Client: The target is an Arm DNA-binding domain-containing protein from Pseudomonadota.

Target sequence: MAVLTDTKARHIKPDDKPLPHGGITGLTLHPSSVKGRGKWVFRYVSPVTQKRRNAGLGTYPEVSIAEAARTARIMCKMASESIAVWHSNRS

Starting nanobody, numbered sequentially: DVQLVESGGGVVQPGGSLRLSCVASGYDFILPLMGWYRQAPGKEREKVAHIDFFGRTYYADSAKGRFTISRDESKNTVYLQMNSLRPEDTAAYYCRAESLSLGRSYWGQGTLVTVSS

Folding the sequences together gives this model.
């Protein structure tokens, strides 16, 4: 499946259908009211409730395709892990 | 940048209750990990509780059964309900948030909790 490119993302228009990322199931760029801008939406199954939920991951282009993908991957990893402790205590 | 502002600290007698709040601002994306730490005089800062993006909660042994962490629907405010307070809970309480997309941790300025007769 082809991964969403900046060329395609920057031409998103308010009346376009949402654009799937293509490399991460559930990650989609939704058009906004402004051409060339969109909202990242990540659909996932909550490990707590077992129900489908949506998370907003920020606005394109301020949040790049790569940044949205990284965040979605981290969320998937966290959902599959039984994590009881914060990863680090850094300031 | 993300900014965190704690409130709700104060002076309370043993057995009392307090509710701390932490309001995060500065970003339009979700902060997936938020929590509370505390530092008593002469001691190192220690974790009290955290809540992850999915709503899963984690508590230090000293807090289990007495403290409850929660978030509001906006996901930018986290609360720590502290019940059955003891003198050893006296500390500065700090809110912490971690931004997954930036790989950064953020800390508030702290709110003082004093438990004394």
């Amino acid at each position: 499946m082809a991964v969403l490119t900046d060329t395609k993302a920057r031409h998103i228009k308010p009346d376009d259908k949402p654009l799937p990322h293509g490399g991460i199931t559930g990650l989609t760029l939704h058009p906004s009211s402004v051409k060339g801008r969109g909202k990242w939406v990540f659909r996932y199954v909550s490990p707590v409730t077992q129900k489908r939920r949506n998370a907003g991951l920020g606005t394109y282009p301020e949040v790049s395709i790569a940044e949205a993908a990284r965040t979605a991957r981290i969320m998937c990893k966290m959902a599959s892990e039984s994590i009881a402790v914060w990863h680090s205590n850094r300031s | 940048d993300v900014q965190l502002v704690e409130s709700g600290g104060g002076v309370v007698q043993p057995g009392g209750s307090l509710r701390l709040s932490c309001v995060a601002s500065g970003y339009d994306f979700i902060l997936p990990l938020m929590g509370w730490y505390r530092q008593a005089p002469g001691k190192e800062r220690e974790k009290v509780a955290h809540i992850d993006f999915f709503g899963r909660t984690y508590y230090a042994d000293s807090a289990k059964g007495r403290f409850t962490i929660s978030r509001d629907e906006s996901k930018n405010t986290v609360y720590l309900q502290m019940n059955s307070l003891r003198p050893e809970d006296t500390a500065a309480y700090y809110c912490r948030a971690e931004s997954l997309s930036l790989g950064r941790s953020y800390w508030g300025q702290g709110t003082l909790v004093t438990v004394s007769s």

Consultant: All structures and binding outcomes here are computed, not measured.

Client: Take the starting nanobody as the template. Is the framework-adjacent CDR2 replacement Y58N a stronger binder, a weaker binder or no change?

Consultant: No change is predicted. Y58 only grazes target I83, and N58 only grazes target A84, so this position seems to contribute little.

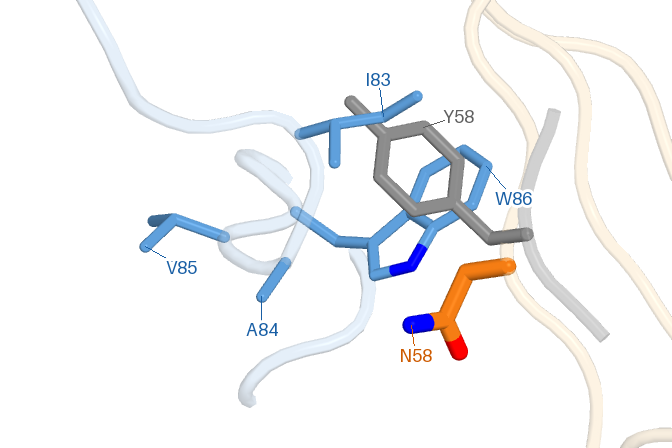
Y58N near target I83 and A84, with the old side chain gray, the new one orange and target residues blue. These views use one predicted model apiece and draw its polar contacts as dashes; the text follows the consensus of the predictions, so the two can differ.

Client: Does F54I, in CDR2, make the association less stable?

Consultant: No, predicted stability is about the same. F54 fills a hydrophobic patch of target Y44, P47, M75, M78 and A79, while I54 keeps only P47. The pose shifts and binder R56 loses its hydrogen bonds, but binder F29 gains target V41, N54 and A55, which may compensate.

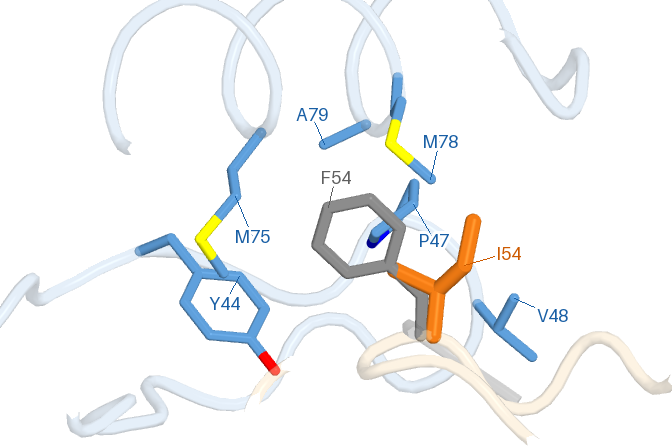
F54I with target Y44, P47, M75 and M78.

Client: What happens to binding in the R56W mutant, also in CDR2?

Consultant: It likely goes down. R56 rests against target V48 and hydrogen-bonds to the backbone of target M78 and E81. The mutant has no reliable pose, perhaps because tryptophan cannot reproduce those bonds.

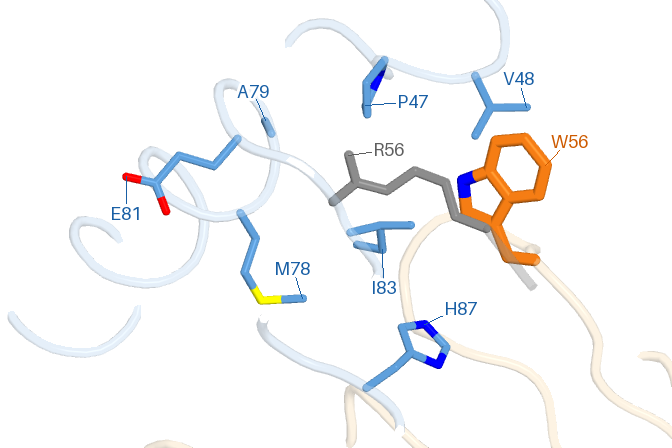
R56W with target V48, M78 and E81.

Client: Is L102R, in CDR3, harmful or helpful?

Consultant: Helpful, the predictions say. L102 merely brushes target R70, whereas R102 forms a salt bridge with target E67, a plausible source of the gain. Binder I30 and D52 also pick up target L57 and M78, respectively. This becomes the template.

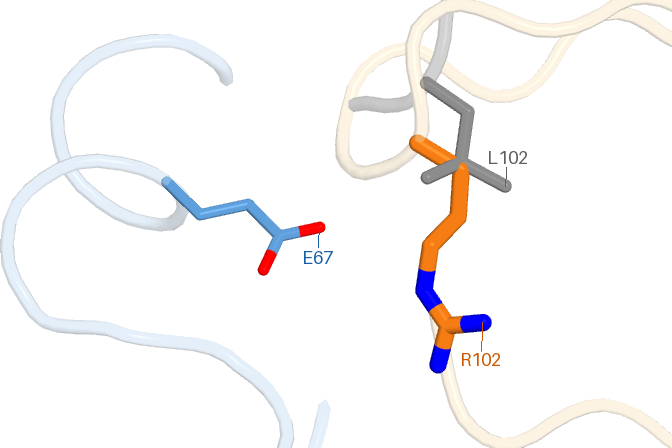
L102R with target E67.

Client: Should I worry about combining L33Y and G35R in CDR1 with F53L and L100F?

Consultant: Yes, binding is predicted to worsen. Binder position 33 trades target W86 for R90, which the new R35 barely reaches. L53 keeps target M75 and adds M78, but loses the phenylalanine's contacts with Y44 and A55. Position 100 stays on target I74, and binder E73 gains a salt bridge to target R53. No single replacement can be blamed.

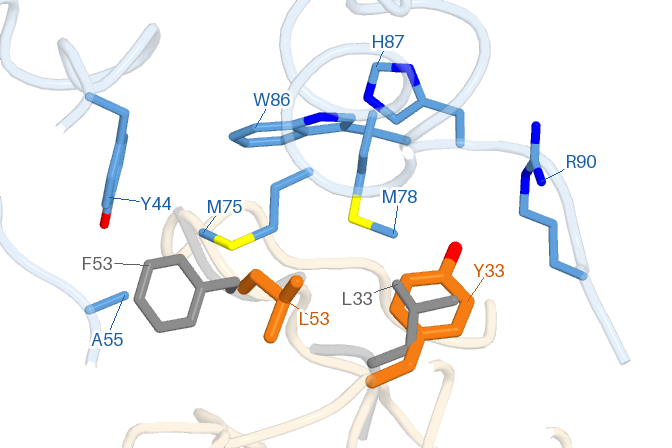
F53L and L33Y with target Y44, M75, W86 and R90.

Client: Does E98Y, in CDR3, reduce affinity?

Consultant: Yes, it reduces predicted affinity. E98 has no consistent contact in this template, while Y98 lies against target W86. The contacts don't explain the loss.

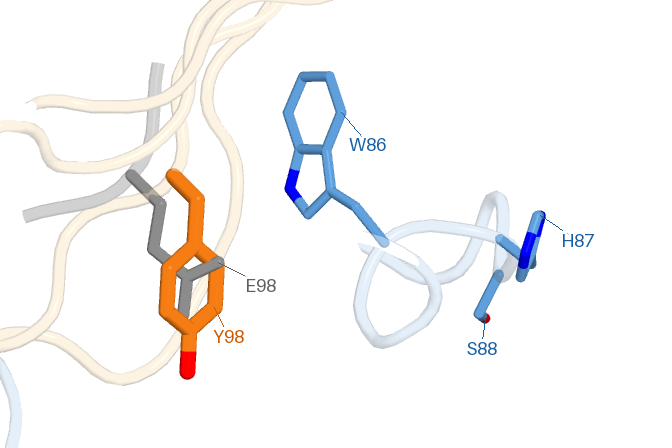
E98Y with target W86.

Client: Stronger, weaker or unchanged: H50Y, F53Y, F54A and R56K together in CDR2?

Consultant: Much weaker, by prediction, with no dependable pose. The original residues cover target W86, the patch around Y44 and M75, and the backbone at M78 and E81. Disturbing them all at once may remove too much support.

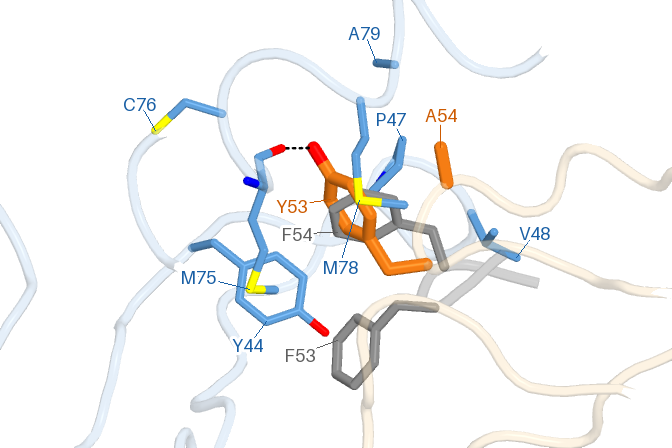
F53Y and F54A with target Y44, P47, M75 and M78.

Client: Does R56G alone destabilize the association?

Consultant: Yes, the modelled association becomes far less stable, and no convincing pose emerges. Glycine has no side chain to reach target V48, M78 or E81. Since bulky tryptophan also fares badly, arginine's reach and hydrogen-bond donors probably matter more than size.

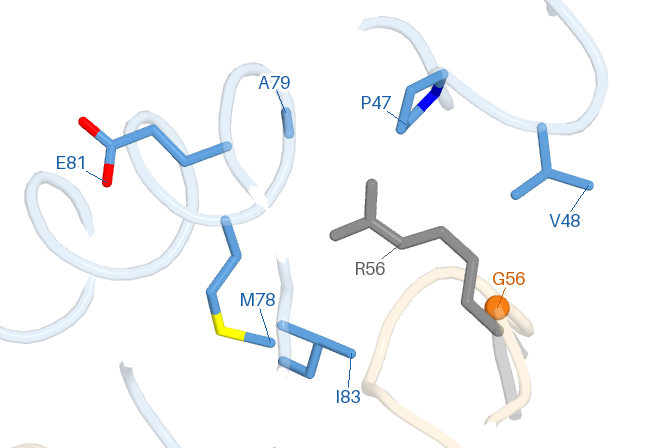
R56G with target V48, M78 and E81.

Client: What happens to binding with L33P?

Consultant: It is expected to fall. Both residues contact target W86, and binder F29 even gains target G58. Proline may constrain CDR1 unfavorably, though the contacts don't show why.

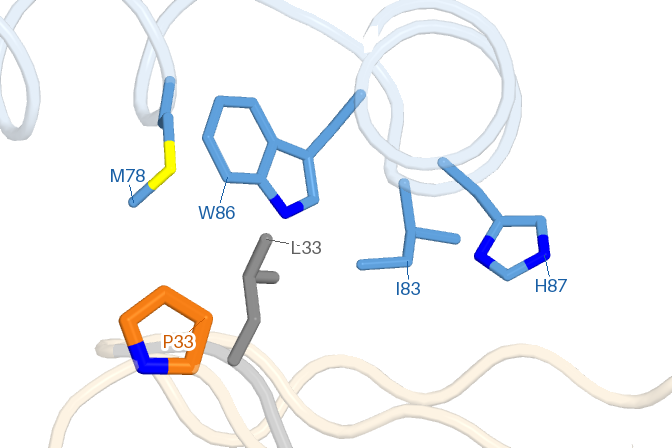
L33P with target M78 and W86.

Client: Does H50F help or harm?

Consultant: Neither, in the predictions. Position 50 moves from target W86 to H87. Binder K47 also meets H87, while binder L100 reaches W86 and D52 reaches target I83. The packing seems simply to be redistributed.

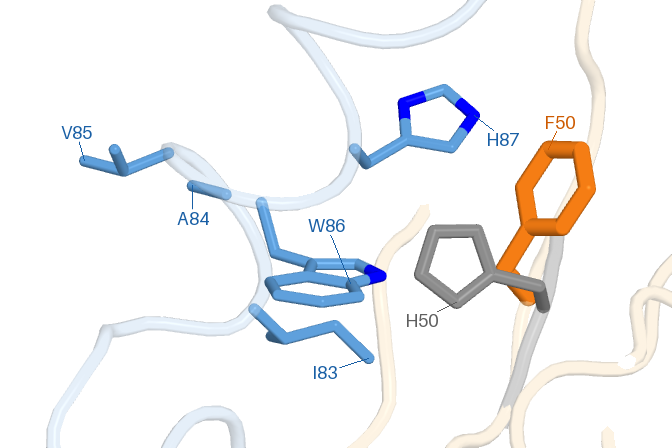
H50F with target W86 and H87.

Client: Might P32E and L33Y in CDR1, with S101A and S105D in CDR3, wreck binding?

Consultant: No, they should greatly enhance it, by prediction. P32 hardly meets target M78, whereas E32 lies against I74 and M78, presumably through its carbon stem. Y33 adds target M78 to W86. S101 skims target E67 and T71, while A101 nestles against T71 and hydrogen-bonds to R70 through its backbone. Position 105 has no lasting contact either way. Closer packing along the target helix may explain the gain, but the credit belongs to the set, which joins the template.

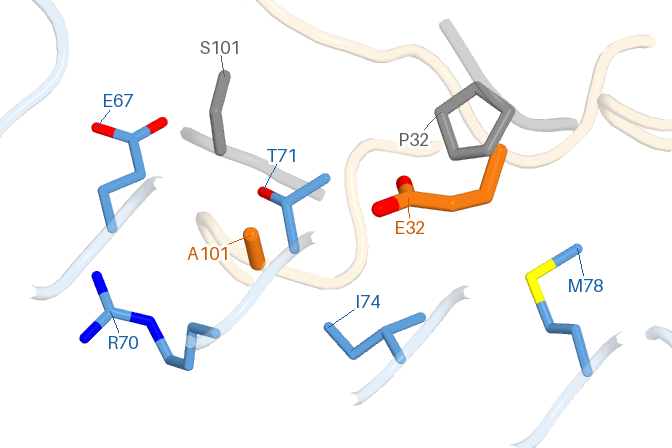
S101A and P32E with target R70, T71, I74 and M78.

Client: Do D28H, D52L, F54I and R96Q together lower affinity?

Consultant: Yes, predicted affinity drops sharply. In CDR1, D28 contacts target G58 and hydrogen-bonds to T59's backbone and side chain, while H28 only meets E62. In CDR3, Q96 gives up the arginine's contacts with target W86 and N89. L52 and I54 keep their predecessors' partners, so positions 28 and 96 are suspects, though neither is isolated.

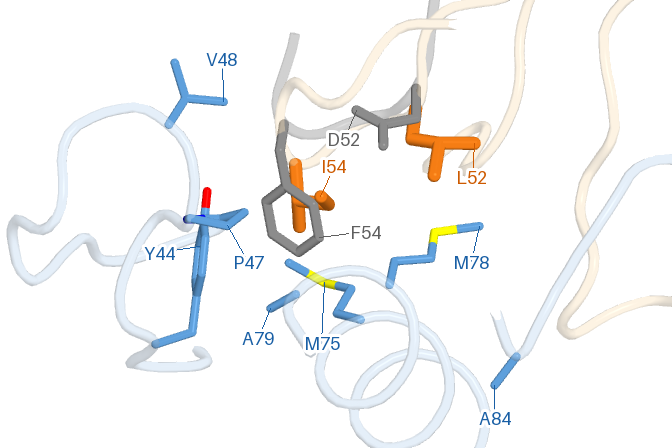
F54I and D52L with target Y44, P47, M75 and M78.

Client: Which bin for D28T, F29I, D52L and E98T: stronger, weaker or no change?

Consultant: A far weaker predicted binder. T28 loses the hydrogen bonds to target T59, and T98 loses the bond and packing that E98 makes with target W86 in this template. Position 29 stays marginal, and L52 stays on target M78. This mutant and the previous one both replace D28 and D52, so either aspartate could matter.

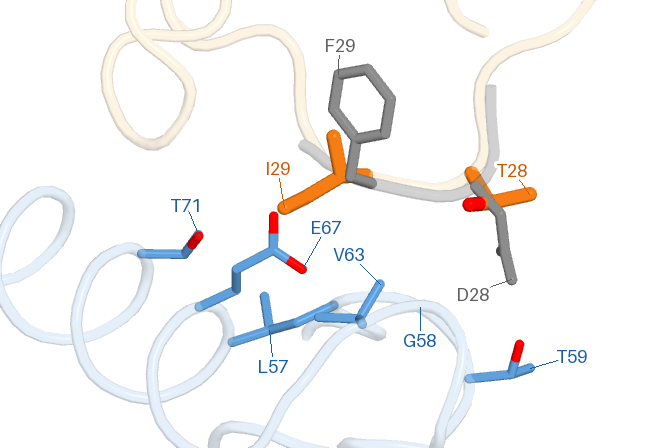
D28T and F29I with target G58, T59 and V63.

Client: Does F54Y make the complex less stable?

Consultant: No, computed stability holds about level. Tyrosine keeps the same hydrophobic partners and adds a hydrogen bond to target M75's backbone. The cost of stripping water from its hydroxyl may offset that bond.

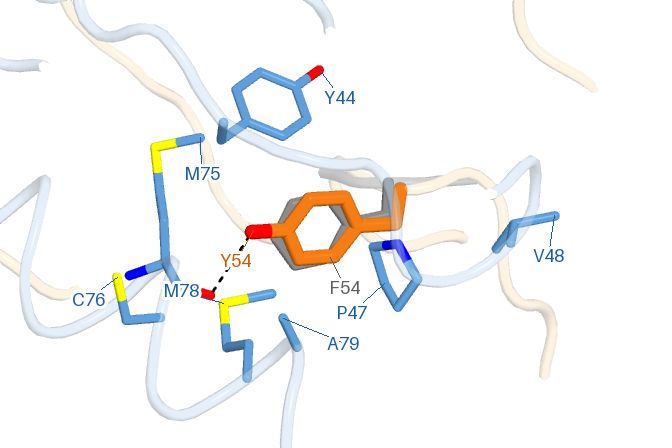
F54Y with target Y44, P47 and M75.

Client: What happens to binding if Y33L restores the leucine?

Consultant: It likely stays put. L33 keeps target W86 but loses M78, and binder E98 stops packing against W86. The tyrosine therefore seems unnecessary for the earlier combined gain, though the template keeps it.

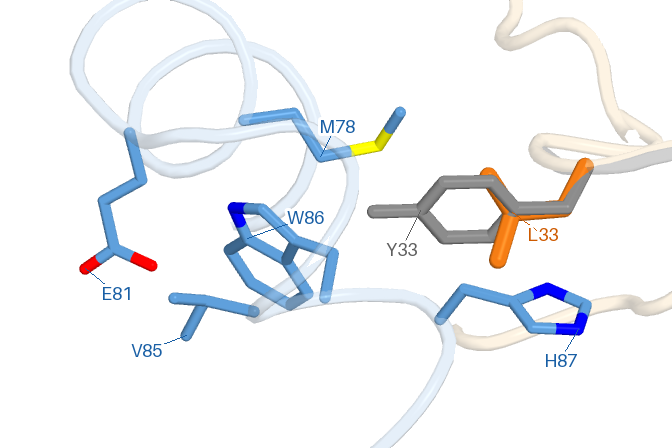
Y33L with target M78 and W86.

Client: Is S99R, in CDR3, harmful or helpful?

Consultant: Helpful, according to the model. S99 has no persistent contact, while R99 forms a salt bridge with target E67 and a hydrogen bond to T71. Binder I30 gains target M75. These additions apparently outweigh binder E98's lost contacts with target W86, and this becomes the template.

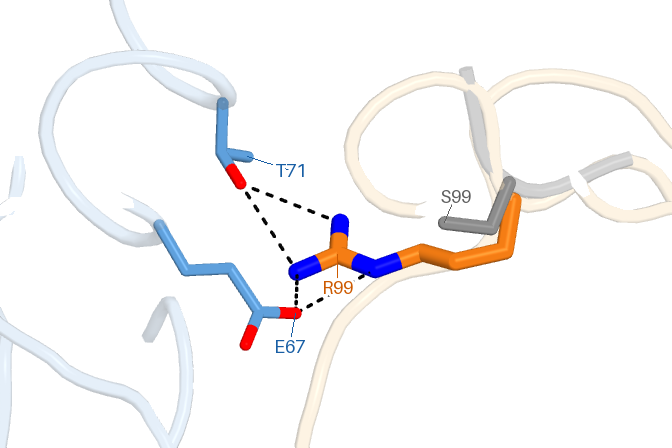
S99R with target E67 and T71.

Client: Which design is best overall?

Consultant: That last mutant, carrying P32E, L33Y, S99R, S101A, L102R and S105D. It is predicted to bind far better than the start, with a confidently modelled interface.

Final sequence: DVQLVESGGGVVQPGGSLRLSCVASGYDFILEYMGWYRQAPGKEREKVAHIDFFGRTYYADSAKGRFTISRDESKNTVYLQMNSLRPEDTAAYYCRAERLARGRDYWGQGTLVTVSS

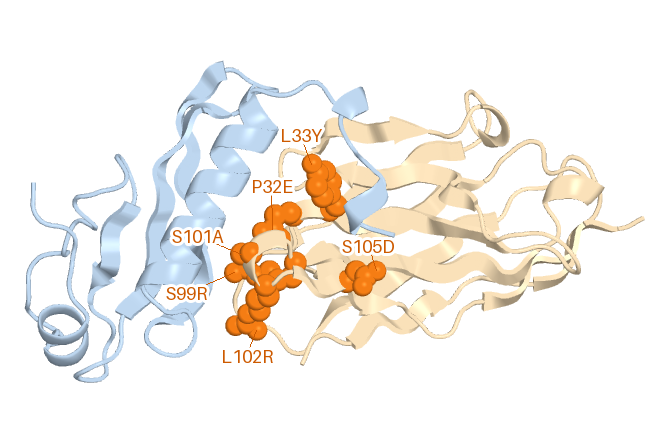
The final complex, with the target pale blue, the binder pale orange and side chains that differ from the start as orange spheres.

Client: So what does this target want from a binder?

Consultant: The predictions favor arginines at binder positions 99 and 102, facing target E67, and at 56, reaching the target backbone at M78 and E81. They favor hydrophobic cover from binder F53 and position 54 around target Y44 and M75. Phenylalanine or tyrosine suits 54, and isoleucine is tolerated with a shifted pose.

Binder I30, E32, L100 and A101 line the target helix from R70 to M78. Tyrosine or leucine at binder 33, with histidine at 50, covers target W86. Binder D28, bonded to target T59, and E98, now paired with target R90, look worth keeping, though D28 is only ever replaced in combinations.

The predictions disfavor glycine or tryptophan at binder 56, proline at 33, tyrosine at 98, and replacing the CDR2 contact residues all at once.